The nanobody covers a patch of the Streptococcus Enterocin A Immunity protein made of two helical stretches and the loop between them. The helices present a mix of aromatic, aliphatic and polar side chains, while the loop carries an aspartate, a serine and a run of isoleucines. None of these binders has been made or tested, and both the structures and the binding effects are predictions.

The target sequence is: MLFTKNRKKRDEYYQQIDRIYNNDSIIISSKLREELLTSAKGLQKGDQISYLAFKLYPFVCDEVLKNKSDELISFKKYLEKTRWKYYWGSVVRA

The starting nanobody, numbered sequentially along its chain, is: QLQLVESGGGLVQAGGSLRLSCTASGRTSRMGWFRQGPGKEREFVALISGSGRSTYYADSVKGRFTISRDNAKNTLYLQMNSLKSEDTAVYYCAAERRAPLPEPPEYYWGKGTRVTVSS

Predicted structure:
């Protein structure tokens, strides 16, 4: 059960970074391309998704300042939600 | 193995125009033009996204050069207007073929086409 949910979240993360890295309609900086590759390698190694999103988020923020494409803005929002799960899990109590 | 063949280089007077072409033997993602002038390092000229919707130019050519592509023909173009002697160089076509992440994309280069701008 948890294995299936974790796999879906990992598949989504891969799809999100791939959509930006291999997007045929946008151009991103060499720095962001490098960081996306590093994030994908971390994913392959089994690193925690919220941690990967936390590390990648500042580079995407910098990129959005240079190039306000809808794709980058959507990706930034996805990372923002995904990185905060790294912290909010311990703070939110019912 | 992806092959890139440039054409359209030649001798032109300052203020003139030339159009470079580069035909790829297969599908590509991003493509670009680079150049190497006499006694200089190879430098970036222009880049175009896989769909052709986004472009990016070196400051030295902005407003004078236009990069475009025809994906039906696997062909990249560089329209060079208002040519200056400083534009004299061997112009190289470059192409990227994507690979599944986390594998880096493959990069390919043409052999180059010479552009000489006389004063």
């Amino acid at each position: 059960m948890l294995f299936t949910k974790n796999r879906k979240k990992r598949d989504e993360y891969y799809q999100q970074i791939d959509r930006i890295y291999n997007n045929d309609s946008i151009i991103i900086s060499s720095k962001l391309r490098e960081e996306l590759l590093t994030s994908a390698k971390g994913l392959q190694k089994g690193d925690q998704i919220s941690y990967l999103a936390f590390k990648l988020y500042p580079f995407v923020c910098d990129e959005v300042l240079k190039n306000k494409s809808d794709e980058l803005i959507s990706f930034k929002k996805y990372l923002e939600k995904t990185r905060w799960k790294y912290y909010w899990g311990s703070v939110v109590r019912a | 193995q992806l092959q890139l063949v440039e054409s359209g280089g030649g001798l032109v007077q300052a203020g003139g125009s030339l159009r470079l072409s580069c035909t790829a033997s297969g599908r590509t993602s991003r493509m670009g033009w680079f150049r190497q002038g006499p006694g200089k390092e190879r430098e970036f000229v222009a880049l175009i996204s896989g769909s052709g919707r986004s472009t990016y130019y070196a400051d030295s050519v902005k407003g004078r050069f236009t990069i475009s592509r025809d994906n039906a023909k696997n062909t990249l173009y560089l329209q060079m207007n208002s040519l200056k002697s400083e534009d004299t160089a061997v112009y190289y076509c470059a192409a990227e073929r994507r690979a599944p992440l986390p594998e880096p994309p493959e990069y390919y280069w043409g052999k180059g086409t010479r552009v000489t701008v006389s004063s």

At the outset, binder residues L47, S49, G50, S51 and S54 lie along the target loop from D24 to I27. The binder's CDR3 spreads over the helices, with R98 at target N22, L101 among Y14, I17, D18, Y21 and A40, P102 against A40, K41 and Q44, and P105 on Y21. Target R33 forms a salt bridge with binder E96 and also rests against binder R30.

When S51N+E103K+E106K is applied, contact with the target should persist essentially unchanged. Like the serine, N51 pairs its backbone with target D24 and hydrogen-bonds to S25, though it trades a further bond to the D24 backbone for packing on S25. Binder position 103 only grazes target L37 and 106 has no steady partner, which may be why the charge reversals are tolerated. The starting design stays.

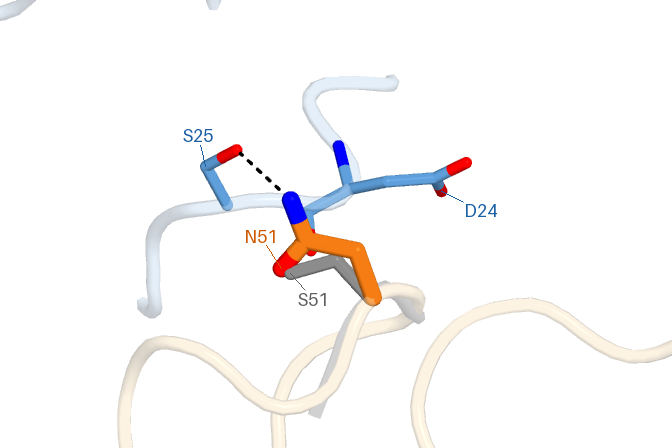
S51N beside target D24 and S25, with the old side chain gray, the new one orange and the target residues blue. The close-ups each come from a single predicted structure, whose polar contacts are dashed; the text goes by what most predictions agree on, which may be fewer bonds.

The predicted outcome of S51N+E106K+Y107Q is a gain in binding. N51 makes the same trade, K106 remains free of the target, and Q107 gives up the tyrosine's faint contact with target R33. Comparison with the previous step points to Y107Q or to keeping E103, but the contacts offer no clear explanation. All three mutations are carried forward.

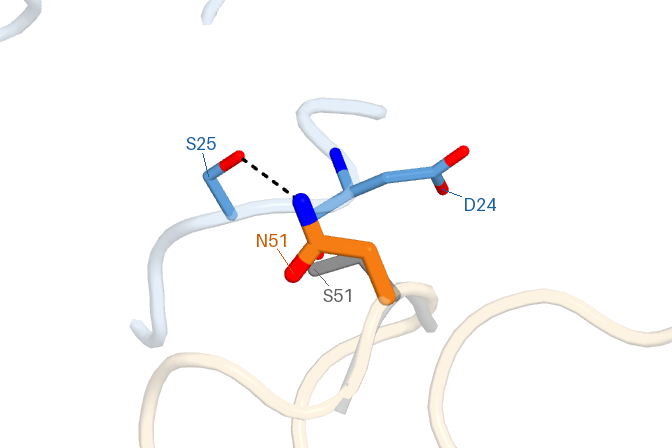
S51N in this variant, next to target D24 and S25.

R30T+Y56W+L101Y, compared with the best design so far, is predicted to reduce affinity sharply. The variant has no reliable placement, so only the old contacts can guide us. Binder R30 leans on target R33, Y56 skims target I27, and L101 nestles between the helices. Tyrosine may be too large for that spot, though any of the three could be responsible.

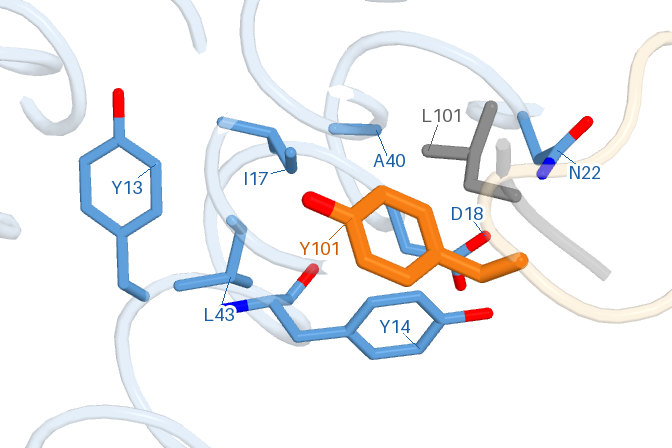
L101Y laid onto the earlier design's pose, among target residues including Y14, I17, D18 and A40.

With L101F+P102H+E103F, contact with the target should weaken greatly. Binder L101 and P102 supply much of the packing on the helices, while E103 is peripheral. No convincing complex emerges, plausibly because the aromatic rings cannot fit where the smaller leucine and proline sit.

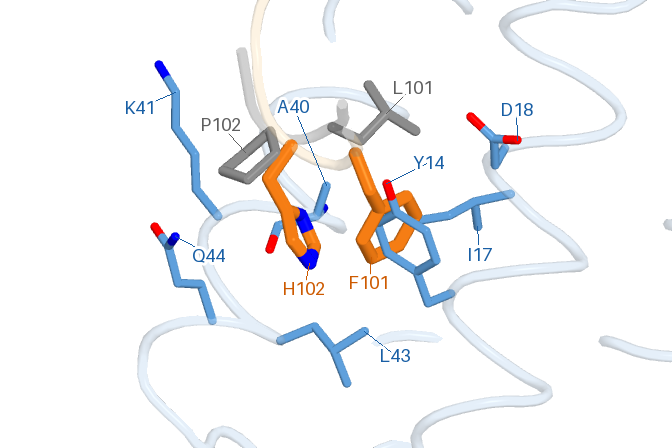
L101F and P102H superimposed on the earlier pose, near target Y14, I17, A40, K41 and Q44.

The expected outcome of R53Y is no real change in binding. Arginine and tyrosine both merely brush target S25, so there seems little to gain or lose in the exchange. The mutation is not kept.

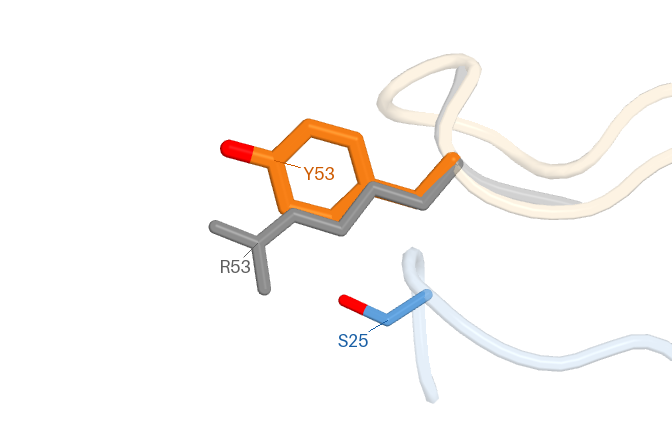
R53Y beside target S25.

N51I is predicted to lower affinity relative to the best design so far. Isoleucine keeps the backbone pairing with target D24 and the packing on D24 and S25, but loses the hydrogen bond to S25. This polar stretch of loop probably prefers a side chain that can bond to it.

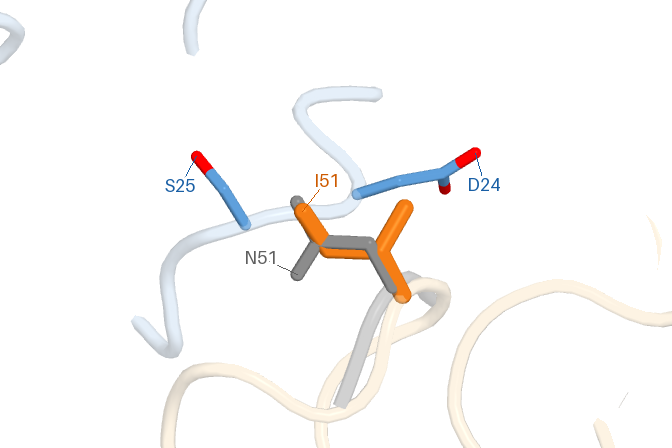
N51I against target D24 and S25.

When S49G+Y56F+P102G is applied, binding should weaken severely. Glycine removes the side chain of binder S49, a residue that bonds to the target D24 backbone, and the ring of binder P102, which rests on target A40, K41 and Q44. Y56F alters only a marginal contact. The binding mode becomes uncertain, perhaps through lost contacts and added flexibility together.

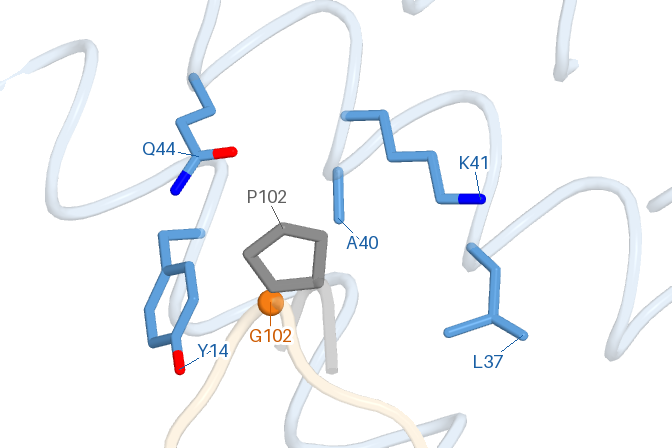
P102G laid onto the earlier pose, facing target L37, A40, K41 and Q44.

The computed outcome of R30D is a large loss of binding. On paper, aspartate should turn a like-charge pairing with target R33 into an attraction, yet the variant cannot be placed with confidence. The arginine's packing may matter more than its charge, and a short carboxylate may not reach far enough to replace it.

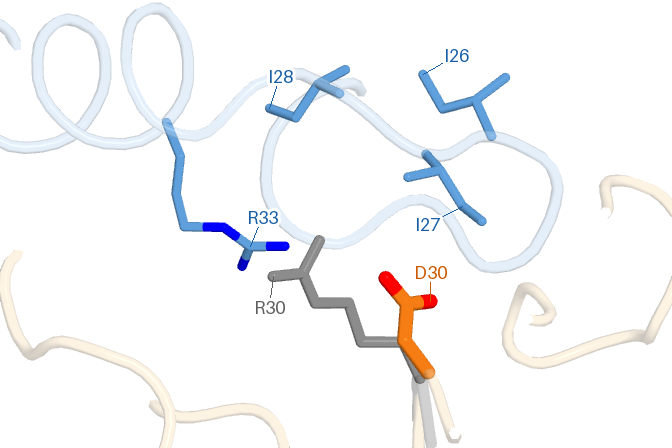
R30D with target I26, I27, I28 and R33.

S49H+G52S+P104I is predicted to bind far more weakly than the best design so far. Binder S49 sits tight against target D24 and S25, where histidine could be crowded. Binder G52 and P104 hardly reach the target, but glycine and proline often set a loop's shape. Without a trustworthy structure or single mutants, these explanations remain open.

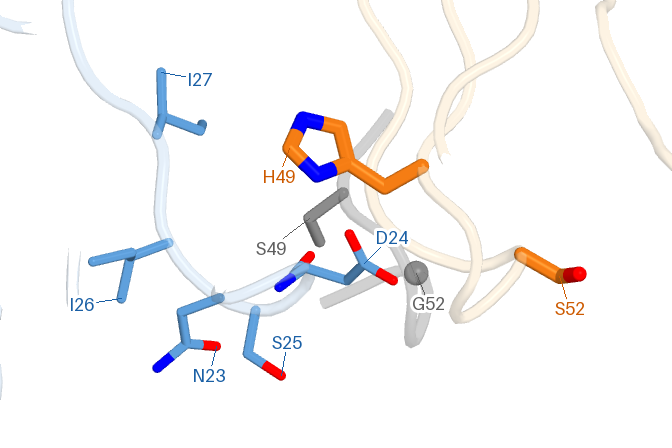
S49H and G52S along the target segment from N23 to I27.

Once R30Y+G50R+A99P is introduced, contact with the target should be much weaker. Binder G50 pairs backbone to backbone with target D24, a close approach that arginine might obstruct. The step also replaces the arginine lying on target R33 and an alanine lightly touching N22. No dependable pose remains to tell the effects apart.

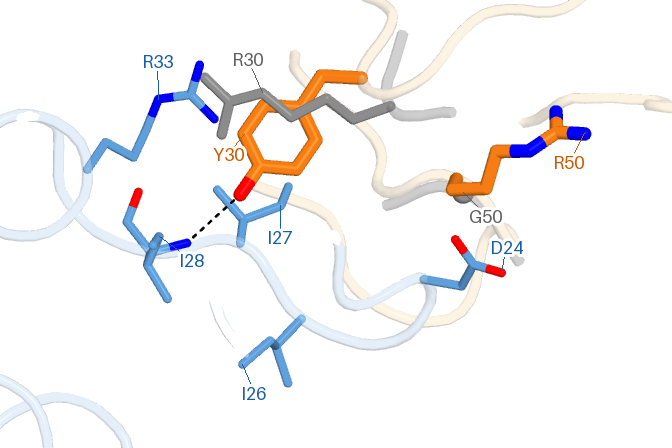
R30Y and G50R near target D24, I27 and R33.

The modelled outcome of R30V is a loss of binding. Valine leaves target R33 and only grazes I27. Elsewhere, binder S49 takes over from S54 in packing on target I27, and binder Y56 gains a hydrogen bond to target N67. These shifts apparently do not make up for the arginine.

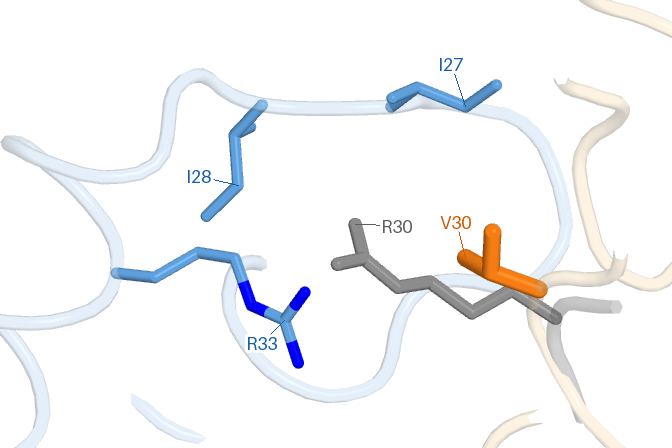
R30V with target I27, I28 and R33.

R30W, set against the best design so far, is predicted to cut affinity steeply. The complex is too uncertain to read new contacts from, but bulk alone does not seem to substitute for arginine. Together with aspartate and valine, tryptophan suggests that lying alongside target R33 takes a long, flexible side chain.

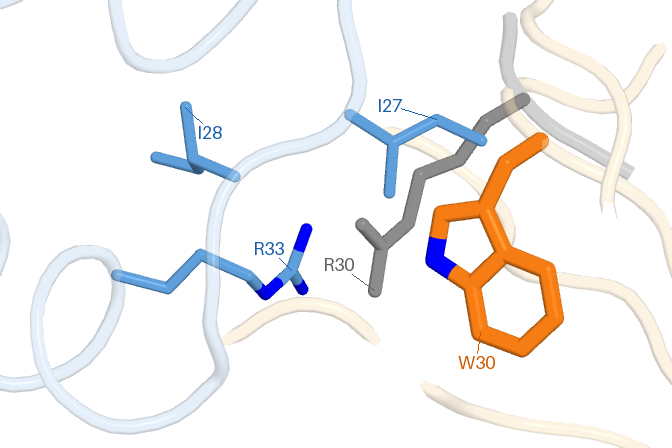
R30W with target I27, I28 and R33.

When G50Y+N51S+E96K is applied, binding should fall off drastically. The variant finds no well-defined position on the target. Serine at 51 is already accommodated in the starting design, so suspicion falls on the other two. Tyrosine may disrupt the backbone pairing with target D24, and lysine puts a positive charge in place of the salt-bridge partner of target R33.

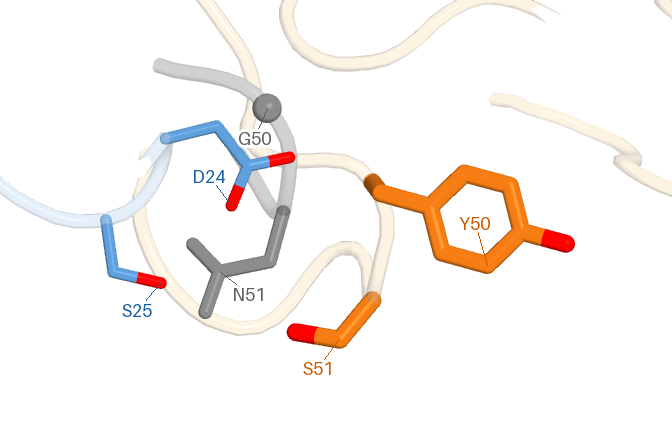
N51S and G50Y at target D24 and S25.

The predicted outcome of N51S+A99P+P100R is a gain in binding. Binder S51 regains its extra bond to the target D24 backbone, and P99 packs against target Y21 and N22, with a backbone hydrogen bond to N22. R100, like the proline before it, only skims target Y14. Binder R53 settles onto target S25, while R98 loses its bond to the target N22 backbone and L101 its packing on target A40. No single mutation can take the credit, and all three are carried forward.

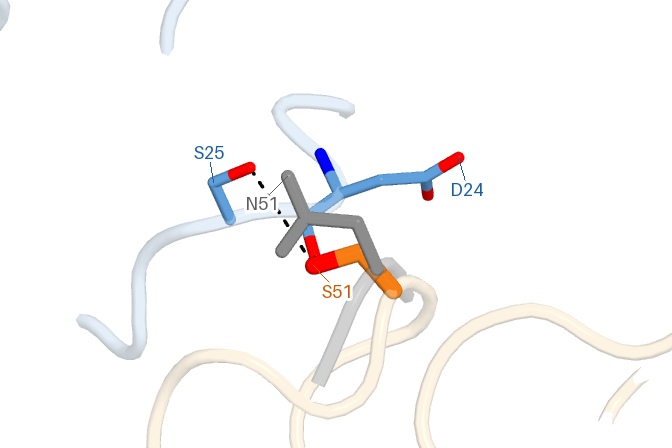
N51S beside target D24 and S25.

P99A, compared with this new best design, is predicted to enhance affinity. Alanine keeps the packing on target Y21 and the backbone bond to N22, so neither requires proline. Its packing on N22 lapses, as does the bond from binder S51 to target S25, so the contacts do not explain the gain. The result does suggest that the previous step benefits from N51S, P100R or both. A99 is kept.

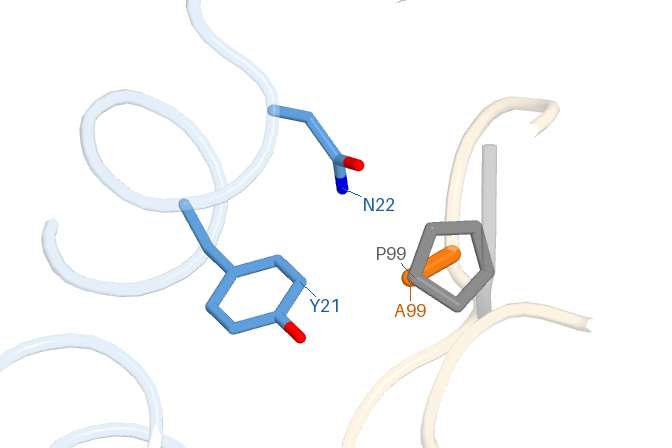
P99A against target Y21 and N22.

With P105N, the hold on the target should weaken greatly. Yet asparagine still lies against target Y21 and adds hydrogen bonds to Y21 and N22, and binder P104 gains packing on target L37. The contacts do not account for the loss. Proline may be holding CDR3 in shape, and new hydrogen bonds often fail to repay the cost of stripping water from a polar group.

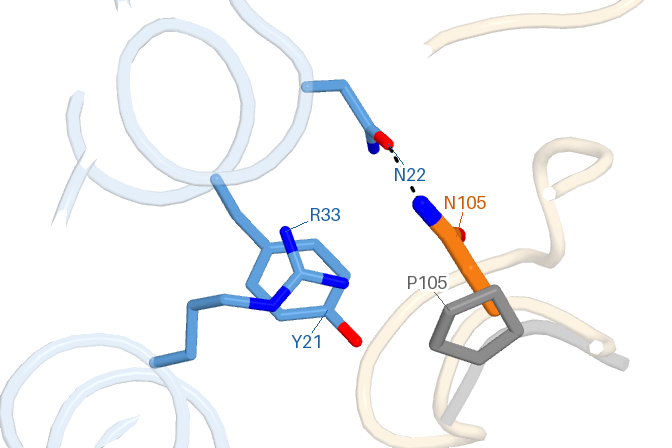
P105N with target Y21, N22 and R33.

The expected outcome of A99K+P102L+E103T is a heavy loss of binding, with no credible bound arrangement. Binder A99 fits against target Y21, and P102 against target A40, K41 and Q44, so larger side chains may disturb both sites. A contribution from the peripheral E103T cannot be excluded.

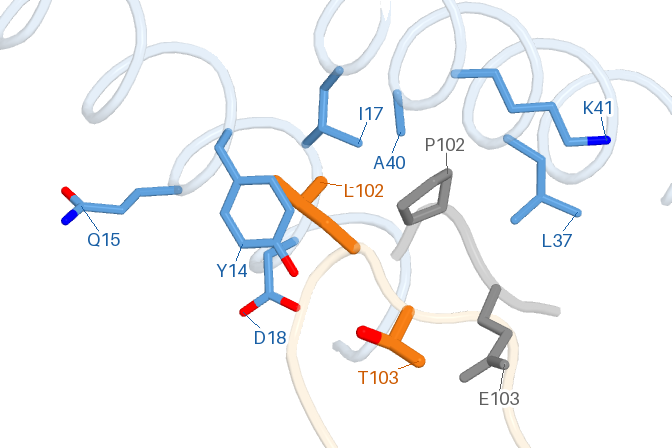
P102L and E103T laid onto the earlier pose, near target Y14, L37, A40 and K41.

The best design overall is the one produced by the P99A step. It differs from the start by P100R+E106K+Y107Q and is predicted to bind far better, although none of those three residues makes substantial contact in the steps that introduce them.

Its sequence is: QLQLVESGGGLVQAGGSLRLSCTASGRTSRMGWFRQGPGKEREFVALISGSGRSTYYADSVKGRFTISRDNAKNTLYLQMNSLKSEDTAVYYCAAERRARLPEPPKQYWGKGTRVTVSS

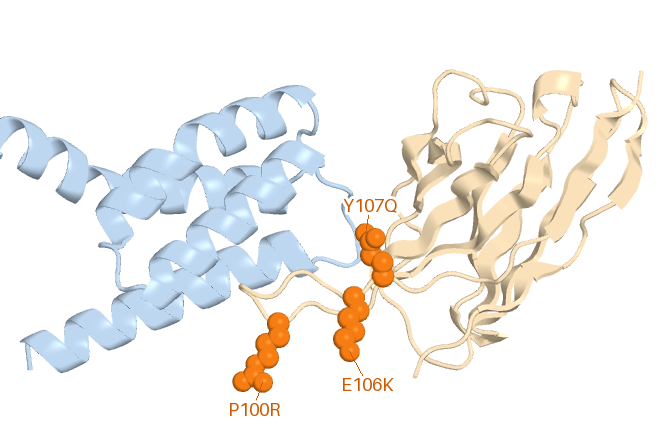
The whole final complex, with the target pale blue, the binder pale orange and the side chains that differ from the start as orange spheres.

Against this target, the predictions favor small binder residues along the loop: S49, G50, S51 and S54 hydrogen-bond to the backbone of target D24 and S25, with binder L47 covering target I27. On the helices they favor compact, nonpolar CDR3 residues, with A99 and P105 on target Y21, L101 among target Y14, I17, D18 and Y21, and P102 on target A40, K41 and Q44. Binder R98 forms a salt bridge with target D18, and binder E96 another with target R33, beside which the long R30 outperforms every replacement tried despite its like charge.

The room for variation lies at the margins, at binder positions 53, 100, 106 and 107. The predictions argue directly against replacing R30, against isoleucine at 51 and against asparagine at 105. Less directly, since those mutations come only in combinations, they also disfavor bulk at 49 and 50, aromatics at 101, a positive charge at 96 and the loss of proline at 102.